# A nanobody against a Wbl-type protein

The target is a 4Fe-4S Wbl-type domain-containing protein from Streptomyces.

Target sequence: MHTAADLLPVPKLDGLTDQQARGATCVWDETPLTATTAIDLGERTATEGRRCFPRACRPCAMRKAMDALLAHNGSCEQCVDDHTQCPTGLGLVRAVREARW

Starting nanobody, numbered sequentially rather than by an antibody scheme: QVQLAESGGGLVQPGGSLRLSCSASGGISDFIYEGWYRQAPGKQRELVASIFIGEDDTTNYADSVKGRFTISRDNVEKRVYLEMNNLKPEDTAVYYCNALDDVALYWGQGTQVTVSS

Co-folded model of the target and the binder:
Amino acid sequence: MHTAADLLPVPKLDGLTDQQARGATCVWDETPLTATTAIDLGERTATEGRRCFPRACRPCAMRKAMDALLAHNGSCEQCVDDHTQCPTGLGLVRAVREARW
Amino acid sequence: QVQLAESGGGLVQPGGSLRLSCSASGGISDFIYEGWYRQAPGKQRELVASIFIGEDDTTNYADSVKGRFTISRDNVEKRVYLEMNNLKPEDTAVYYCNALDDVALYWGQGTQVTVSS
Repeated sequence: MHTAADLLPVPKLDGLTDQQARGATCVWDETPLTATTAIDLGERTATEGRRCFPRACRPCAMRKAMDALLAHNGSCEQCVDDHTQCPTGLGLVRAVREARW
Repeated sequence: QVQLAESGGGLVQPGGSLRLSCSASGGISDFIYEGWYRQAPGKQRELVASIFIGEDDTTNYADSVKGRFTISRDNVEKRVYLEMNNLKPEDTAVYYCNALDDVALYWGQGTQVTVSS
């Protein structure tokens, strides 16, 4: 089973600013976030034990999900035949839909 | 059920032009993405051109086709086009149209493009 947080390419935790690690700004473009504008990418723990709460703005989440889907389509025969039978393809379609709304 | 159908493929000399068309039928769908992939023998499918549909459409192209290929769409007729200019032998492939709506991902059956002297 795959969630959107599992499928999107979250940047390395040690490269995040303090605001990005806190979830206050988007991990990709540093746009300030609110509870209603942010897409949660899931809590993570850096190797030194720091807890990080990466979040993204909807435009960045949408672009990353779409880019991942389009790249996956090129290398996955199951998604060509029937994407509903591919956990990754289905998860990416759902991630695009969720980021759009 | 939405169905995609490609047309416009064929045999053309290097430097020539072709225009591919993809039509959608079988339902009413508001696509959020339409695009073209191609697959040459022995290679994986590669994304050639894409259009993200929104208030302003956003297009993207593979580096190998930038400046030579143009994607466009006609929302009234529910068609997407790939205009291919200055064709090269390495453009030889089966070309597939691809679309995404809120429900599903769709593929066409493909149209052959052959660029040969």

All structures and effects described here are model-based predictions, and none has been tested experimentally.

## CDR1 and its neighbors

The short version for Y33E with S50T: predicted binding is much worse. In the starting design, our incumbent, CDR1 residue Tyr33 lies against the target's Met66 and Leu70, and CDR2 residue Ser50 grazes Leu70. The variant cannot be placed reliably. A charge beside this hydrophobic patch may be costly, but either substitution could be responsible.

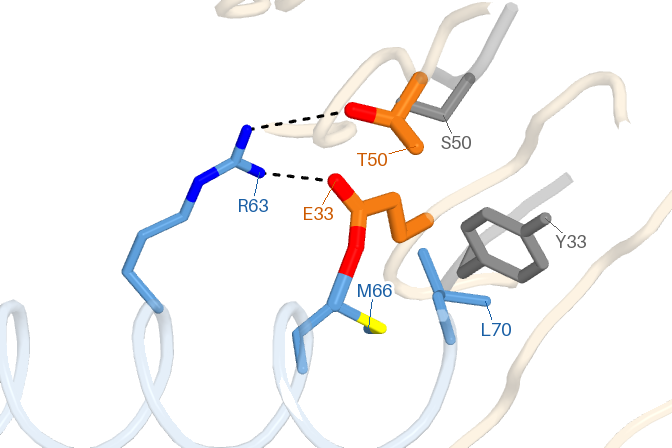
Y33E and S50T near target Arg63, Met66 and Leu70, with old side chains gray, new ones orange and target residues blue. The close-ups each come from a single predicted structure, whose polar contacts are dashed; only those that persist from model to model count as bonds in the text.

Y33Q leaves predicted affinity about unchanged, so the incumbent stays. Gln33 keeps the contact with target Leu70 but loses Met66. The binder shifts, gaining other contacts with Leu70 while losing the salt bridge from its Asp102 to target Arg100. The aromatic ring appears dispensable.

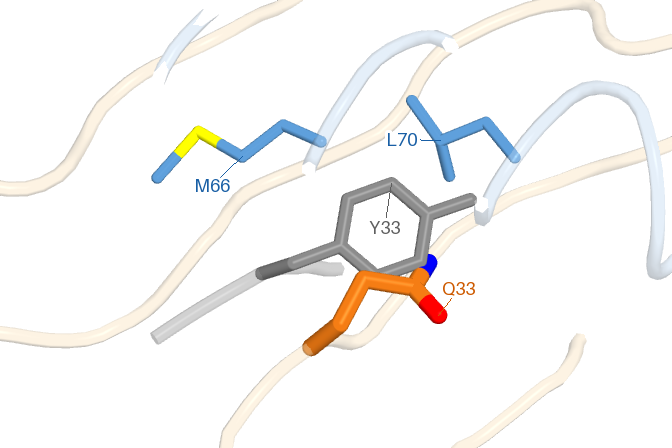
Y33Q with target Met66 and Leu70.

For I32Y, the predicted verdict is steady binding, and Ile32 is retained. This CDR1 residue rests against target Arg100, and the larger tyrosine also reaches Arg97. However, the binder shifts and its Tyr37 loses a hydrogen bond to the backbone of target Leu70, so gains and losses may cancel.

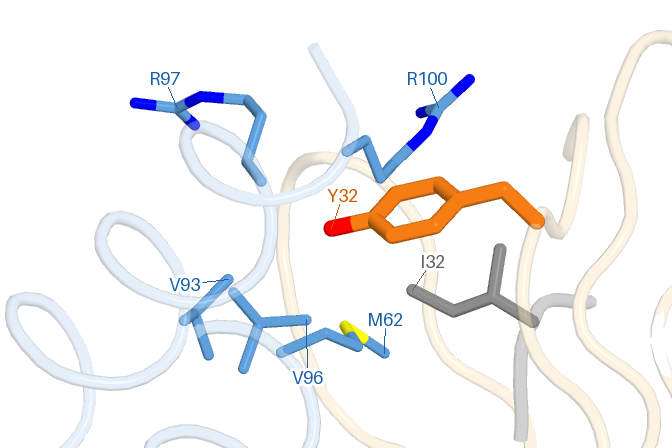
I32Y with target Val96, Arg97 and Arg100.

With I32D, modelled binding deteriorates relative to the incumbent. Aspartate might seem a natural partner for target Arg100, yet no dependable binding mode emerges. Isoleucine and tyrosine may suit this position because they offer nonpolar surface to the arginine's long side chain.

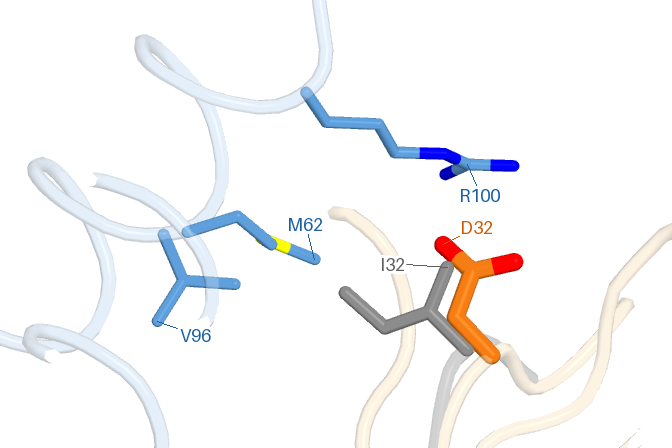
I32D laid onto the earlier design's pose, with target Met62, Val96 and Arg100.

## CDR3 and surrounding positions

In short, S50Q with N98R is predicted to bind worse. Binder Ser50 only brushes target Leu70, while Asn98 in CDR3 hydrogen-bonds to target Asn73. Both replacements are longer and could crowd the interface, but the variant's placement is too uncertain to tell.

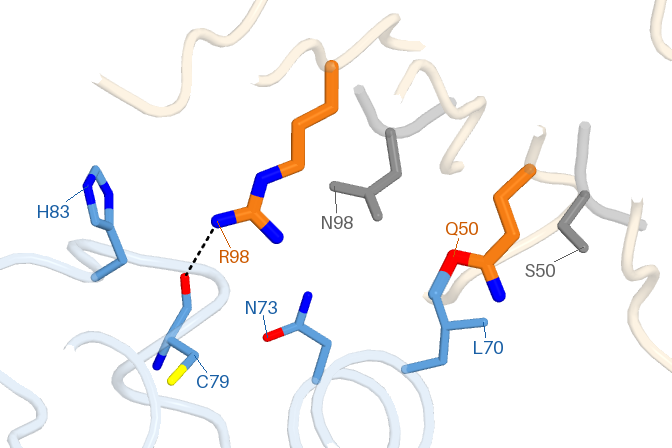
S50Q and N98R with target Leu70, Asn73, Cys79 and His83.

L105R sharply lowers predicted affinity. Binder Leu105 sits against target His83, and with arginine there the model finds no convincing arrangement. A long, charged side chain probably substitutes poorly for this compact nonpolar contact.

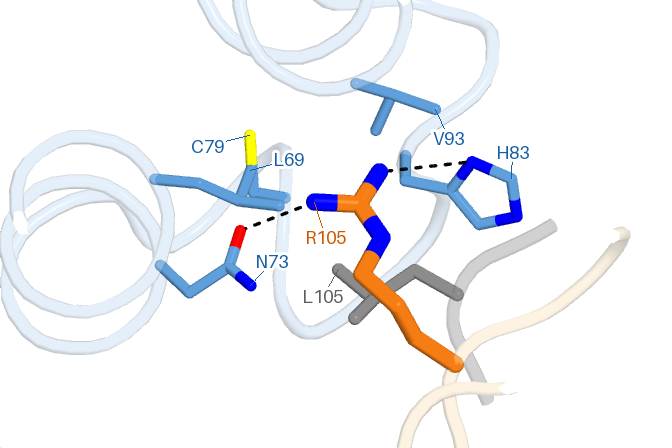
L105R with target Leu69, Asn73, His83 and Val93.

The verdict on I32Q with L100W is that computed binding weakens. Binder Ile32 touches target Arg100, and binder Leu100 meets target Val93. The new contacts cannot be read reliably. Added polarity at 32 and added bulk at 100 are both plausible causes.

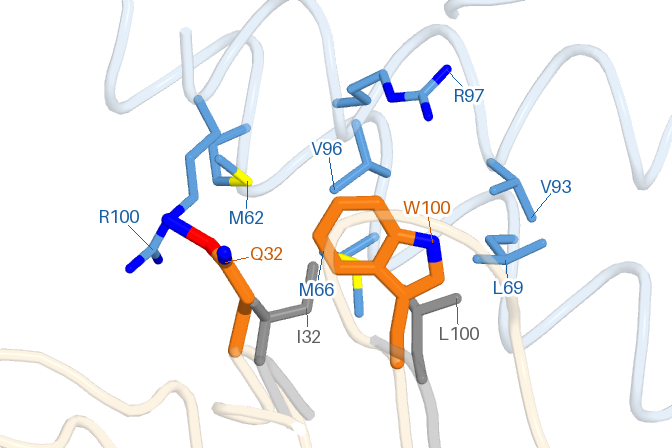
I32Q and L100W with target Met66, Leu69, Val93 and Arg100.

With A104N, predicted binding improves, and this variant becomes the incumbent. Ala104 in CDR3 hardly reaches target His83, whereas asparagine lies against it. In the framework, binder Arg45 also gains a salt bridge to target Glu77 and a hydrogen bond to the backbone of Asn73. The benefit may therefore include a better fit beyond the substituted site.

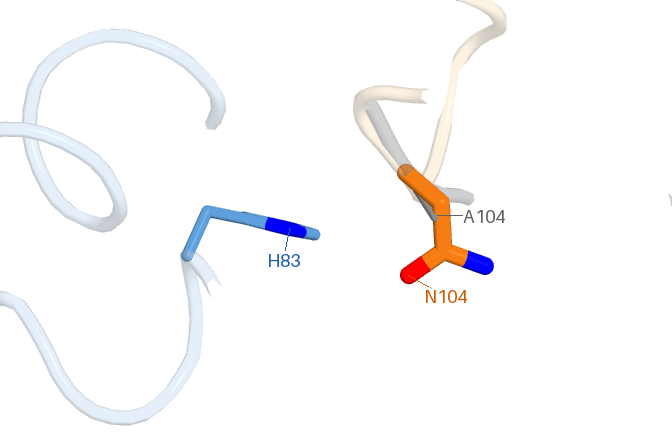
A104N with target His83.

The short version for D102E with L105Y: predicted binding is far weaker. In the incumbent, Asp102 forms a salt bridge with target Arg100 and a backbone hydrogen bond to Arg97, while binder Leu105 contacts target His83. The variant has no trustworthy placement. Charge is conserved, but both side chains grow, and their effects cannot be separated.

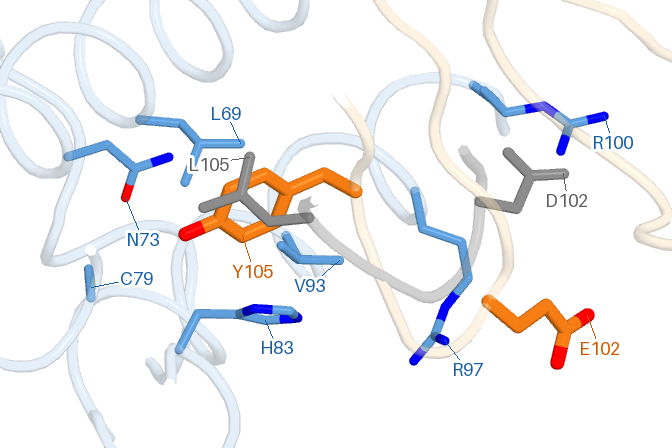
D102E and L105Y with target His83, Val93, Arg97 and Arg100.

L100A lowers modelled affinity. In this incumbent, Leu100 nestles among target Met66, Leu69 and Val93, whereas alanine only skims Val93. Binder Arg45 also loses its bridge to target Glu77. Some contacts form elsewhere, but apparently not enough to compensate for an underfilled hydrophobic site.

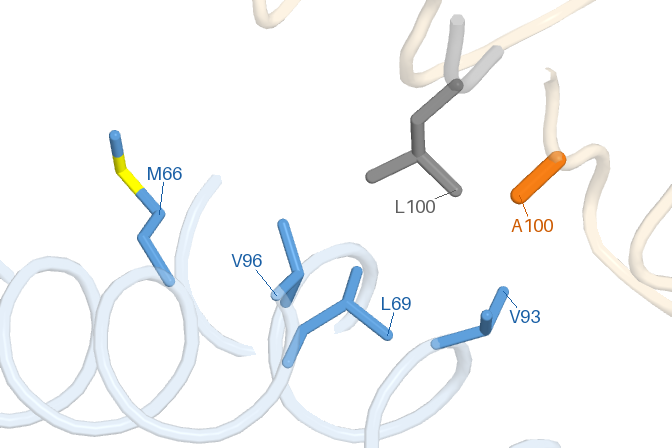
L100A with target Met66, Leu69, Val93 and Val96.

For N98H, the predicted verdict is worse binding. Binder Asn98 makes only marginal contact with target Asn73 in this incumbent, and histidine forms a hydrogen bond to it. Meanwhile, binder Arg45 loses interactions with target Asn73, Gly74 and Glu77. The larger side chain may buy a local bond at the framework's expense.

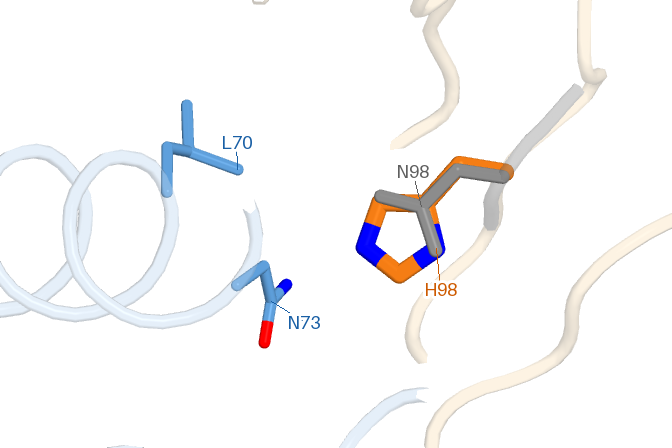
N98H with target Leu70 and Asn73.

With L100I, computed binding deteriorates severely. Leucine's contacts with target Met66, Leu69 and Val93 give way to an unresolved binding mode. Isoleucine is the same size but branches closer to the backbone. Together with the alanine result, this suggests that the site needs a particular shape as well as hydrophobic volume.

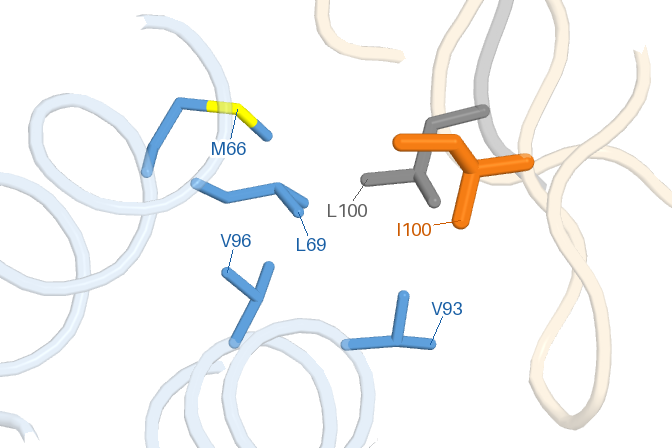
L100I with target Met66, Leu69, Val93 and Val96.

In short, V103W is predicted to bind better, and it joins A104N in the incumbent. Val103 in CDR3 has only glancing contact with target His83, Val93 and Arg97. Tryptophan settles against Arg97, as does the neighboring binder Asp102. A broad aromatic ring suits an arginine's flat, charged end and nonpolar stem, which may explain the gain.

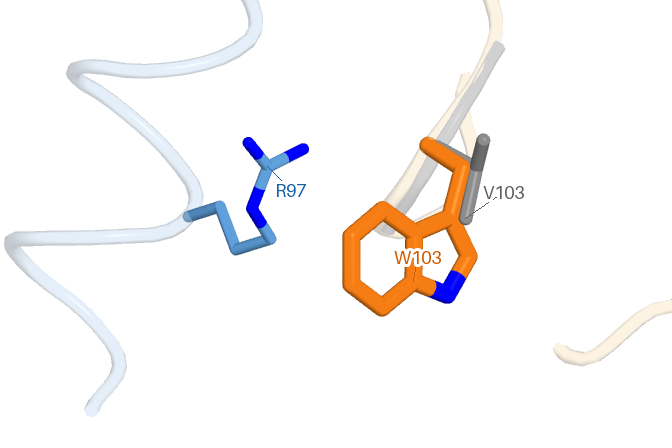
V103W with target Arg97.

## Positions in and around CDR2

F52M with N104G greatly lowers predicted affinity. In the incumbent, CDR2 residue Phe52 lies on target Met66 and Leu70, whereas methionine touches Met62 and Met66. In CDR3, Gly104 nearly abandons target His83. The binder also loses its Arg45 bridge to target Glu77 and its Trp103 contact with target Arg97. The interactions gained with A104N and V103W thus erode, though neither new substitution can be singled out.

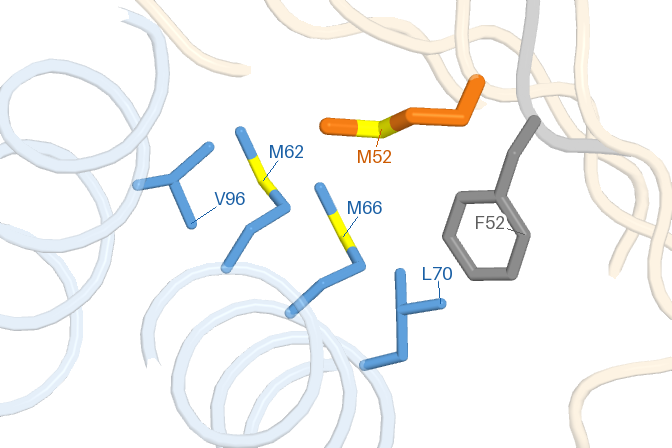
F52M with target Met62, Met66, Leu70 and Val96.

The predicted verdict on F52E with G54S is improved binding, and both enter the incumbent. Binder Glu52 trades phenylalanine's contacts with target Met66 and Leu70 for a salt bridge to Arg63. Position 54 makes no persistent target contact as either glycine or serine. The charge pair is the more visible explanation, but serine could influence the loop's shape, and neither is tested alone.

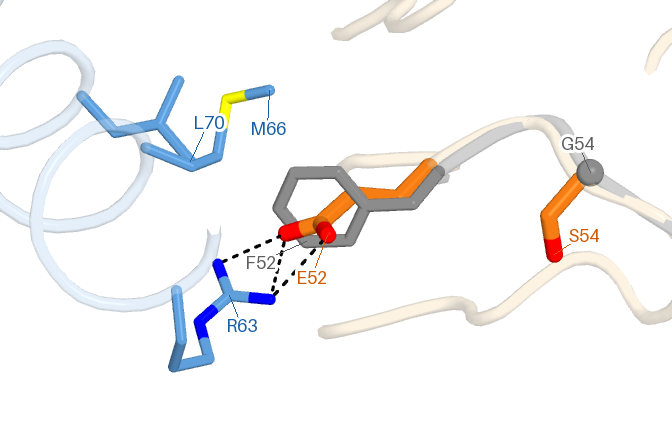
F52E and G54S with target Arg63, Met66 and Leu70.

## CDR3 positions 102 and 105

With D102F, modelled binding deteriorates relative to the incumbent. Phenylalanine preserves the backbone hydrogen bond and contact with target Arg97, but cannot form aspartate's salt bridge to Arg100. It also touches target Trp101, a contact that the incumbent makes through Trp103 and the variant's Trp103 loses. The ring seems to add little in return for the lost charge.

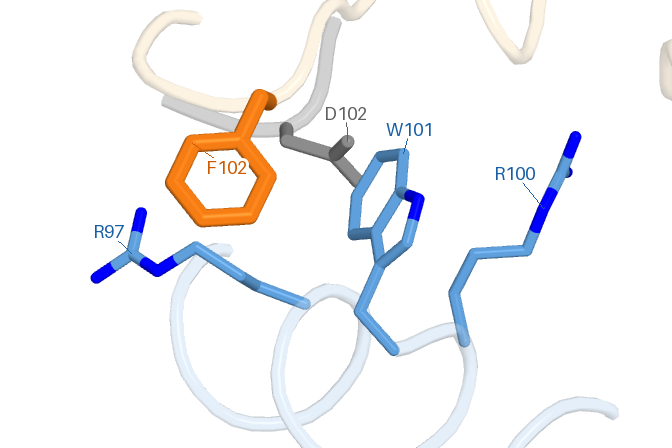
D102F with target Arg97, Arg100 and Trp101.

The short version for D102Y: expected binding is worse. Tyrosine keeps the Arg97 interactions and lies against target Arg100, without a salt bridge. Binder Ile32 loses contact with that arginine, and binder Trp103 with target Trp101. Both aromatic variants suggest that a small acidic residue fits position 102 better.

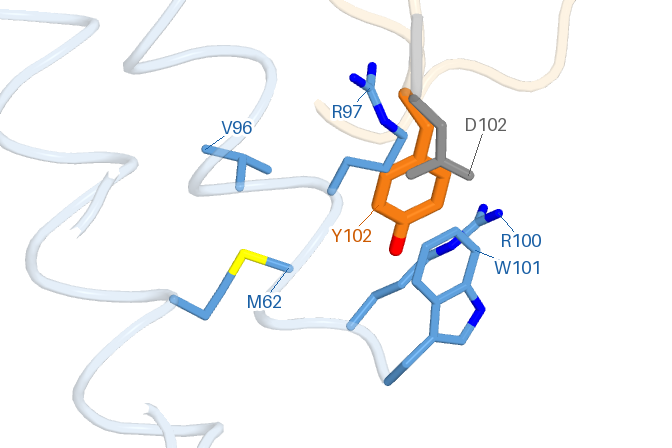
D102Y with target Arg97, Arg100 and Trp101.

L105D lowers predicted affinity. Aspartate gives up leucine's contact with target His83 and hydrogen-bonds to Asn73 instead. Binder Tyr37 loses its own bond to Asn73, and binder Leu47 loses contact with target Leu70. The new bond may simply displace an existing one. As with arginine, a charged residue here fares worse than leucine.

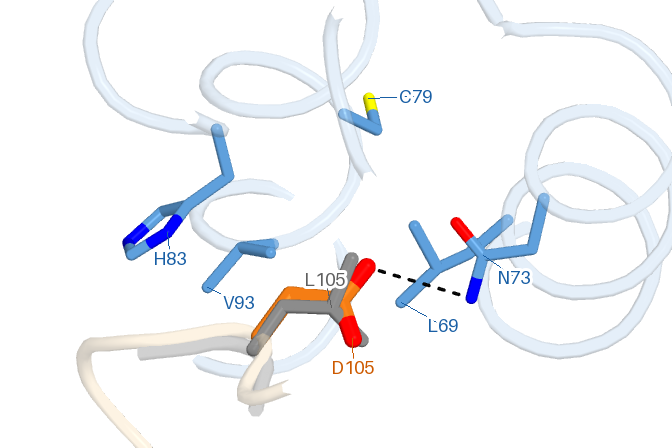
L105D with target Leu69, Asn73, His83 and Val93.

## The interface as a whole

The best design carries F52E, G54S, V103W and A104N. It is predicted to bind far better than the start, although confidence in its modelled interface is only moderate.

Final sequence: QVQLAESGGGLVQPGGSLRLSCSASGGISDFIYEGWYRQAPGKQRELVASIEISEDDTTNYADSVKGRFTISRDNVEKRVYLEMNNLKPEDTAVYYCNALDDWNLYWGQGTQVTVSS

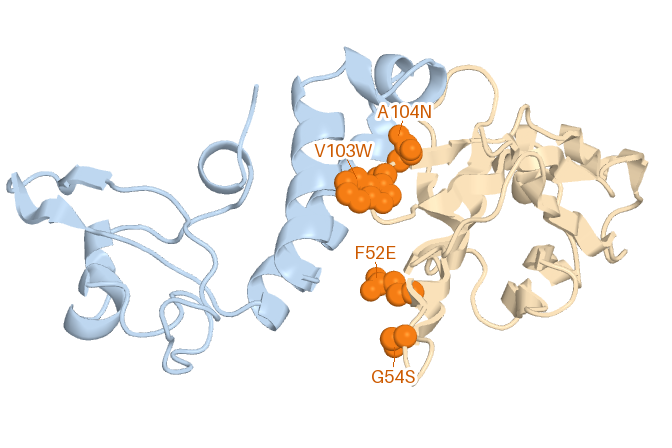
The final complex, with the target pale blue, the binder pale orange and side chains that differ from the start shown as orange spheres.

The predictions favor a binder that covers the target's hydrophobic helical surface and pairs with nearby charges. In CDR3, they favor leucine at 100 for target Met66, Leu69 and Val93, aspartate at 102 for Arg100, and tryptophan at 103 for Arg97 and Trp101. Binder Asn104 and Leu105 cover target His83, while a compact Asn98 meets target Asn73.

In CDR2, glutamate at 52 opposite target Arg63 is favored, at least alongside Ser54. CDR1 has some latitude, accepting isoleucine or tyrosine at 32 and tyrosine or glutamine at 33. The framework contributes too, although these residues are never varied: Tyr37, Leu47 and Trp107 meet target Leu70, Asn73 and Val80, and Arg45 bonds to the target's backbone and Glu77.

The predictions argue against shrinking or reshaping binder Leu100, placing a ring at 98 or 102, and introducing aspartate at 32 or a charge at 105. A new contact is favored only when the rest of the interface gives up little to accommodate it.